The target is a MoaD/ThiS family protein from Chloroflexota.

Target sequence: MPITVRLSDLLQTVAGIRGPLSITGHTPAECLQNLTAQYPRLRSWLYDEKGHLKPQIWLLVNGERIYATEMQRPLGEGDELFVIVAVLGG

Starting binder: MSEEERKKKLEEMYRILKAAQKDFEKFKKYKEEKYGGPSEEELLEMYKSQLEFLLDGLEDFLKED

The two are predicted to dock like this:
Amino acid sequence: MPITVRLSDLLQTVAGIRGPLSITGHTPAECLQNLTAQYPRLRSWLYDEKGHLKPQIWLLVNGERIYATEMQRPLGEGDELFVIVAVLGG
Amino acid sequence: MSEEERKKKLEEMYRILKAAQKDFEKFKKYKEEKYGGPSEEELLEMYKSQLEFLLDGLEDFLKED
Repeated sequence: MPITVRLSDLLQTVAGIRGPLSITGHTPAECLQNLTAQYPRLRSWLYDEKGHLKPQIWLLVNGERIYATEMQRPLGEGDELFVIVAVLGG
Repeated sequence: MSEEERKKKLEEMYRILKAAQKDFEKFKKYKEEKYGGPSEEELLEMYKSQLEFLLDGLEDFLKED
């Protein structure tokens, strides 16, 4: 099931790509695992040393933000996952 | 590391920083449009968060040698 994955400008630069990617995955967690397997340089920008997603990384599914408790939600054909660098405000 | 390799790594780091600046401005505009904009206090926290993110990510980038 290919998922359209989009990356913010910083992440595209790190990965050395432009434009949306087609990544196989049934959940956001699987898509990120496959994304970082294909583009290993992204791993240290997305995850901390304990393997948790960094707080500055937001995941949007079809434009709606999802959180760590939703990483196993099912994705379907035509879904879009947007990985952005979102700085936190207080 | 050759001079050419050092130059390429410096250029790549510069591109990463410029891209980060573009992402920051896009996110700031998003907050302005959706929420009326960040307050000055929120903007300061956004800069701190960006700095922390960049320092952490660039630390690993520099260790790729």

Every structure and outcome here is a computational prediction, untested by experiment.

If K22->R/F24->L goes into the binder, is the predicted complex more or less stable? In the first helix, K22 grazes target D9 and F24 rests on target V87. Less stable, so the starting design remains the incumbent, the best so far. R22 gains a salt bridge to D9, but L24 hardly reaches V87, and binder Q50 loses that valine too. The lost packing probably outweighs the new charge pair.

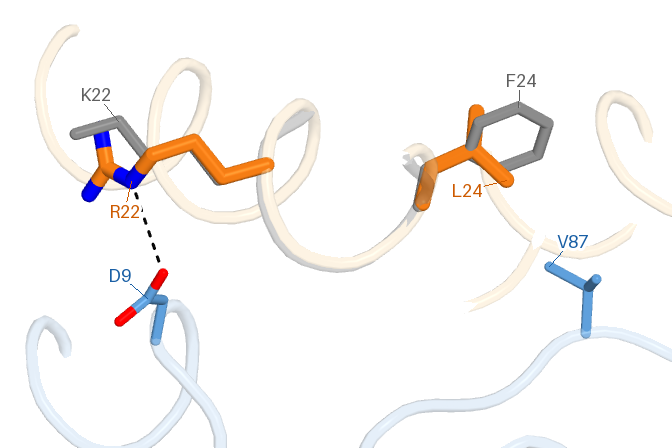
K22->R/F24->L beside target D9 and V87, with old side chains gray, new ones orange and target residues blue. Each close-up shows one of several predicted models, with close polar atoms joined by dashes; a bond that most other predictions lack is treated as absent in the text.

Does the modelled binder hold on any differently with F27->M/K31->A? F27 lies against target W58, A86 and V87, while K31 has no steady partner. Yes, it holds better, and this candidate becomes the incumbent. M27 keeps W58 and A86 and trades V87 for L88, which binder Y30 and M46 now also contact. The slimmer side chains may together let that leucine settle in.

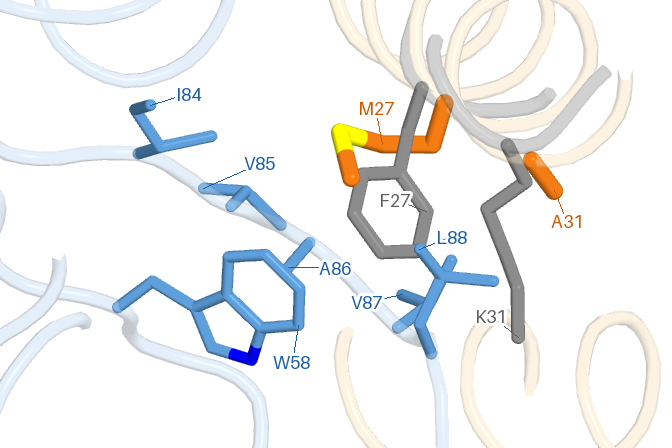
F27->M/K31->A with target W58 and I84 through L88.

What does Y30->H/M46->I/F53->Y/L58->I do to the predicted interaction? Y30 touches target W58 and L88. In the second helix, M46 covers target V87 and L88, L58 meets target W45, and F53 nestles among target L10, W45, K54, Q56, I57 and V85. It loosens greatly. The second-helix replacements keep their partners, and Y53 adds a hydrogen bond to the W45 backbone, but H30 makes no lasting contact and binder M27 leaves W58. Thinner cover over W58 and L88 is one plausible cause.

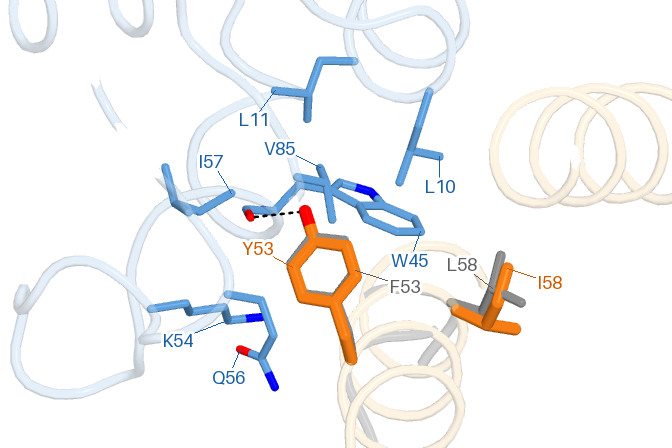
F53->Y/L58->I among target L10, W45, K54, Q56, I57 and V85.

Does A20->V/L58->E make a better predicted binder? A20 sits against target L10, and L58 against target W45. No, a far worse one, with no reliable docking arrangement to inspect. A branched valine might crowd L10, or glutamate might make a poor partner for the tryptophan ring.

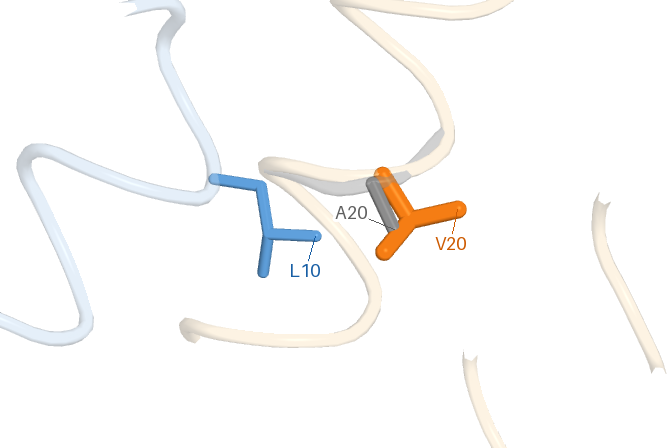
A20->V next to target L10.

Would A19->L/M46->E/L58->I raise or lower the computed stability of the complex? A19 touches target D9 and L10, M46 target V87 and L88, and L58 target W45. It falls sharply, and the binder cannot be placed with confidence. Extra bulk at position 19 or a charge beside nonpolar V87 and L88 could be responsible.

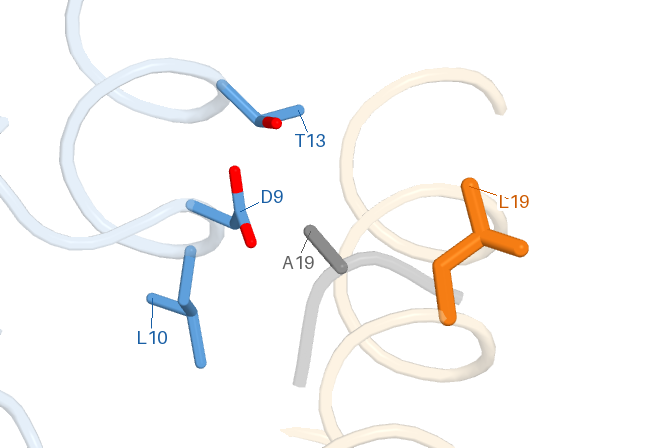
A19->L laid onto the incumbent's pose, near target D9, L10 and T13.

If we swap in A20->Q/K22->N/Y30->I/L58->M, does the predicted grip change? A20 contacts target L10, K22 brushes D9, Y30 spans W58 and L88, and L58 leans on W45. Yes, it weakens. Q20, N22 and M58 keep the same neighbours, but I30 falls away from the target and binder M27 again loses W58. This points toward the value of tyrosine's reach, though four substitutions leave the cause open.

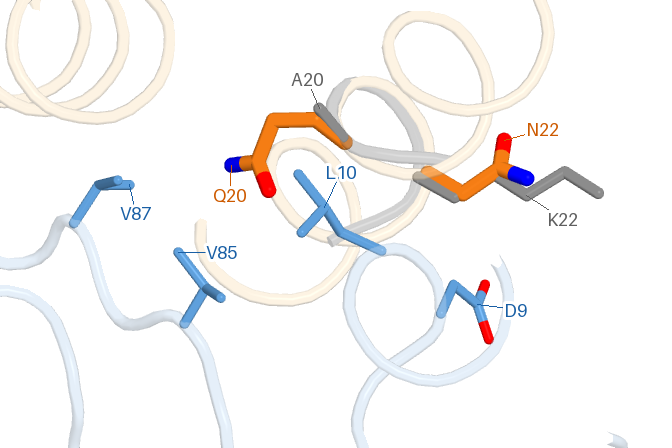
A20->Q/K22->N with target D9, L10, V85 and V87.

What happens to the modelled interaction with E12->Q/D23->E? E12 forms a salt bridge with target R41. D23, despite the nearby negative charge of target D9, hydrogen-bonds to target S8 and the backbone of D9 and L10. It becomes much looser. Q12 still hydrogen-bonds to R41, but E23 loses the D9 backbone bond, and binder M27 slips off target W58 and A86. Glutamate's extra carbon may push the helix out of position.

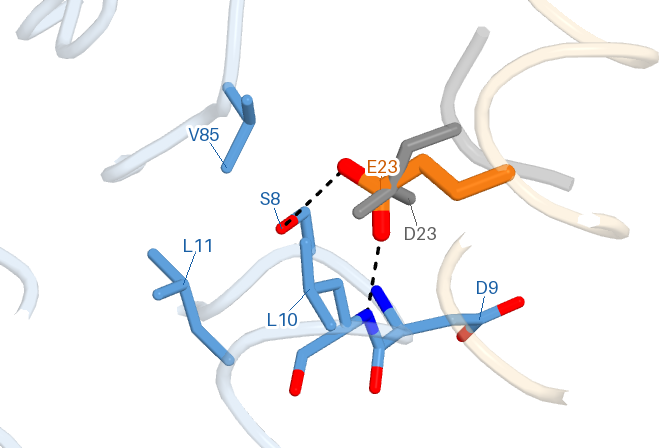
D23->E with target S8, D9, L10, L11 and V85.

Is E12->K/D23->N expected to improve the binder? These replace the same partner of target R41 and the same anchor at target S8, D9 and L10. No, it is worse. K12 reaches target V14 but brings positive charge near R41, while N23 abandons the anchor for the target V85 backbone. Together, the two candidates suggest that this site needs both aspartate's length and its charge, although each also alters position 12.

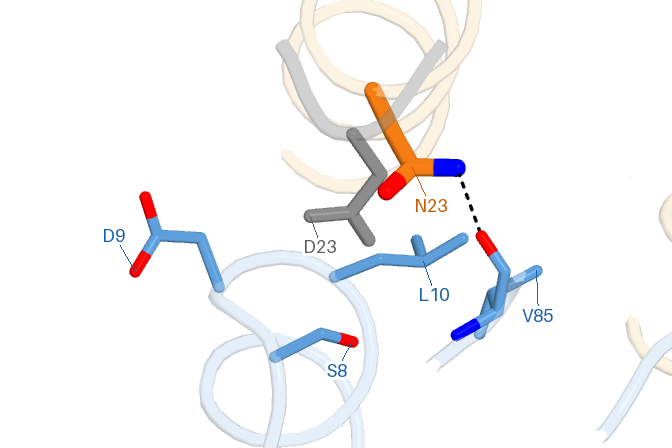
D23->N with target S8, D9, L10 and V85.

With E12->L/K22->R/Q50->M/E59->I, is the predicted complex more or less stable? E12 pairs with target R41, K22 skims target D9, Q50 touches target V87, and E59 has no regular contact. More stable, and all four substitutions are carried forward. M50 packs against both V85 and V87, R22 forms a salt bridge with D9, and I59 stays off the target. L12 gives up the R41 bridge, which is evidently dispensable here. Methionine plausibly suits two valines better than polar glutamine does, but its contribution is not isolated.

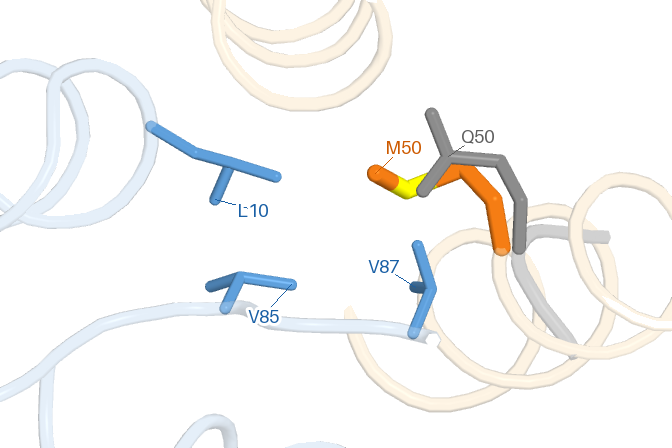
Q50->M with target L10, V85 and V87.

Does F53->Y/E64->R alter the computed hold? F53 fills the pocket around target W45 and V85, and E64, in the binder's tail, pairs with target R41. Not really, so the incumbent stays. Y53 keeps its neighbours and again bonds to the W45 backbone, while R64 loses the salt bridge. The effects may cancel, but tyrosine looks an unlikely sole cause of the earlier large drop involving F53->Y.

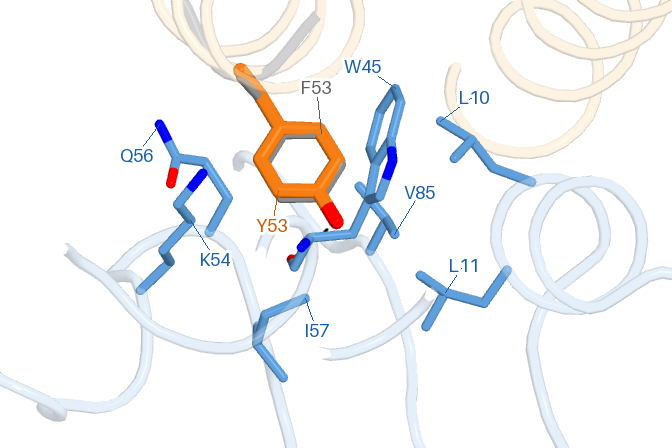
F53->Y among target L10, W45, K54, Q56, I57 and V85.

How does E25->N/D60->N/F61->I affect the predicted interaction? E25 has no stable target contact, D60 rests on target S44, and F61 only just reaches target R41. It tightens, giving a new incumbent. N25 remains uninvolved, N60 stays on S44, I61 packs against R41, and binder S49 recovers a side-chain hydrogen bond to target Q56. Isoleucine may fit arginine's hydrocarbon stem better, and removing two negative charges could also matter.

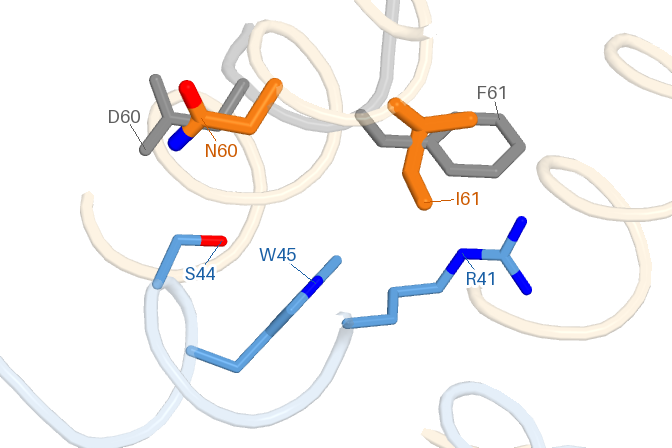
F61->I/D60->N with target R41, S44 and W45.

Does E5->K/R15->E/F53->L yield a better binder in the prediction? E5 is clear of the target, R15 glances off target T13, and F53 occupies its pocket. No, it is about the same and is not kept. K5 and E15 add no contacts, while L53 retains target W45, Q56 and V85 but loses L10, K54 and I57. The contacts do not explain why this costs so little.

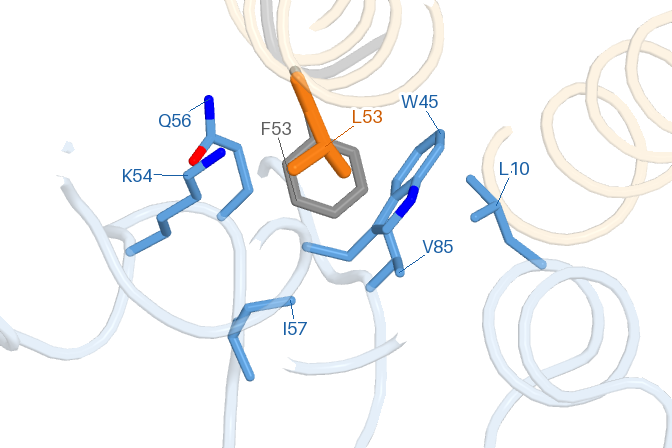
F53->L among target L10, W45, K54, Q56, I57 and V85.

Would S49->R/E52->D/F53->L leave the modelled complex more or less stable? S49 hydrogen-bonds to target Q56 and touches V87, E52 lightly meets Q56, and F53 sits in the adjoining pocket. About equally stable, and the incumbent stands. R49 exchanges its side-chain bond to Q56 for bonds to the V87 and L88 backbone, D52 changes little, and L53 again touches fewer residues.

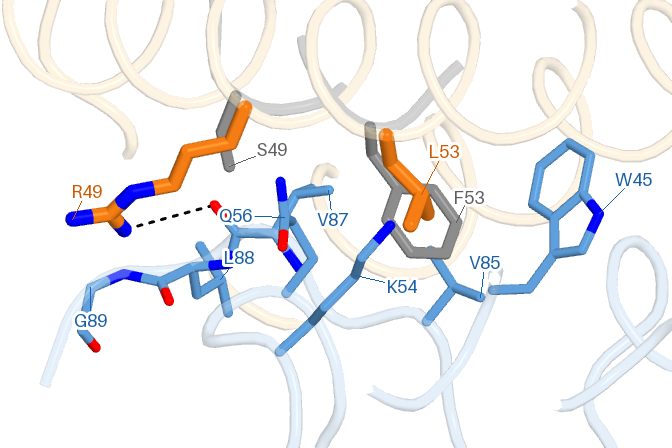
F53->L/S49->R with target W45, Q56, V85, V87 and L88.

If we introduce A31->V/M46->N, is the binder expected to hold on differently? A31 just reaches target L88, and M46 lies across target V87 and L88. Yes, it loses much of its hold. V31 contacts target G90, N46 keeps its neighbours and bonds to the L88 backbone, and binder Y30 loses L88. A larger residue at 31 or a polar one at 46 may disturb the packing around that leucine, at a cost the new bond cannot repay.

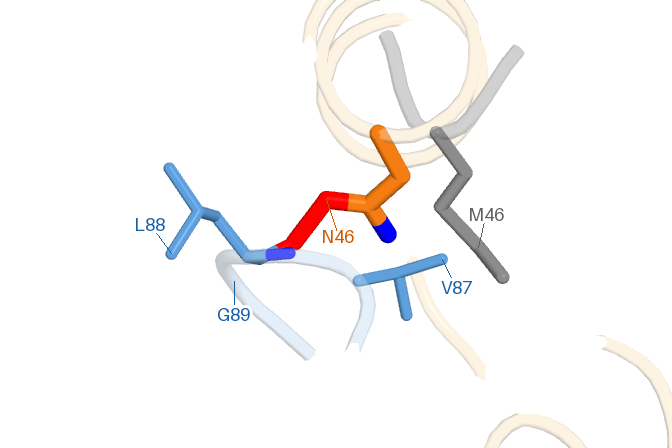
M46->N with target V87, L88 and G89.

What does S49->R/F53->L alone do to the computed interaction? As before, S49 engages target Q56 and V87, and F53 fills the pocket. Nothing notable, so the incumbent is retained. R49 bonds to the target L88 backbone, and L53 keeps target W45, Q56 and V85. The repeat suggests that E52->D mattered little and that those pocket contacts may suffice.

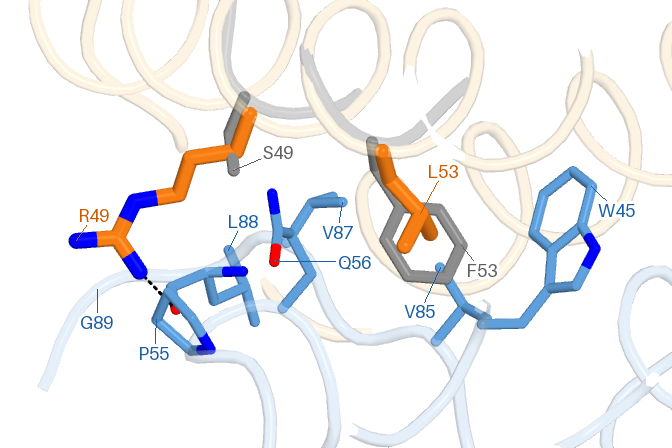
F53->L/S49->R with target W45, P55, Q56, V85, V87 and L88.

Does R15->Y/M27->F/L58->M/I61->P improve the predicted binder? R15 brushes target T13, M27 contacts W58, A86 and L88, L58 meets W45, and I61 lies on R41. No, it is far worse. Y15 and M58 keep their partners, and F27 adds target V87, but binder Y30 loses L88. P61 shifts to W45, and binder E64 loses its R41 salt bridge. Proline may distort the helix end, and the restored ring may crowd the L88 site.

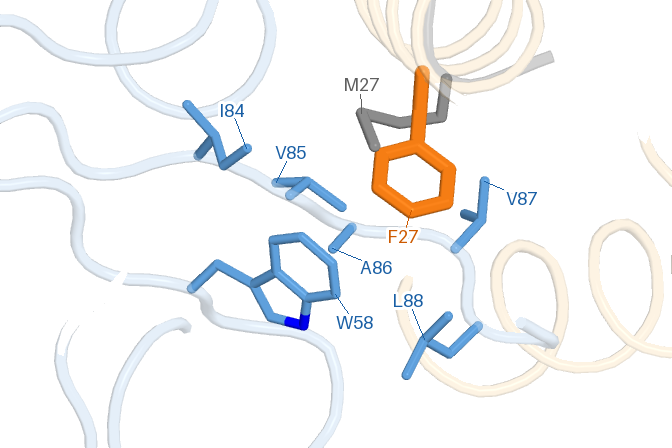
M27->F with target W58 and I84 through L88.

The best design combines F27->M/K31->A, E12->L/K22->R/Q50->M/E59->I and E25->N/D60->N/F61->I. It has a confidently modelled interface and is predicted to bind far better than the start.

Final binder: MSEEERKKKLELMYRILKAAQRDFNKMKKYAEEKYGGPSEEELLEMYKSMLEFLLDGLINILKED

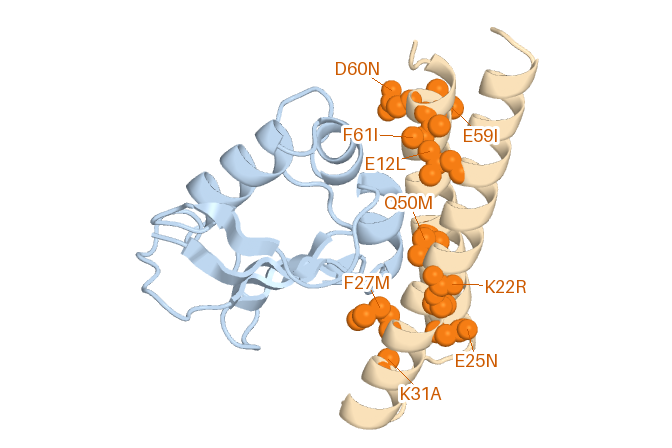
The final complex, with the target pale blue, the binder pale orange and side chains changed from the start as orange spheres.

The predictions favor nonpolar cover over target W58 and V85 through L88, supplied by binder F24, M27, Y30, M46 and M50, with a small alanine at 31. Target L10 is met by binder I16, A19 and A20, and target W45 by binder I16, L54, L58 and F53, where tyrosine or leucine also appears tolerated. Among polar contacts, they favor binder D23 at target S8 through L10, binder R22 and K26 beside target D9, and binder D56 near target K54. The binder's far end does well with N60 on target S44 and I61 on target R41.

Most substitutions come in groups, so the warnings are inferences. The predictions disfavor enlarging binder A19 or A20, replacing D23 or Y30, putting polar side chains at 46 or a charge at 58, and placing proline at 61. An added hydrogen bond or salt bridge is no assurance of a predicted gain, especially when nearby packing is lost.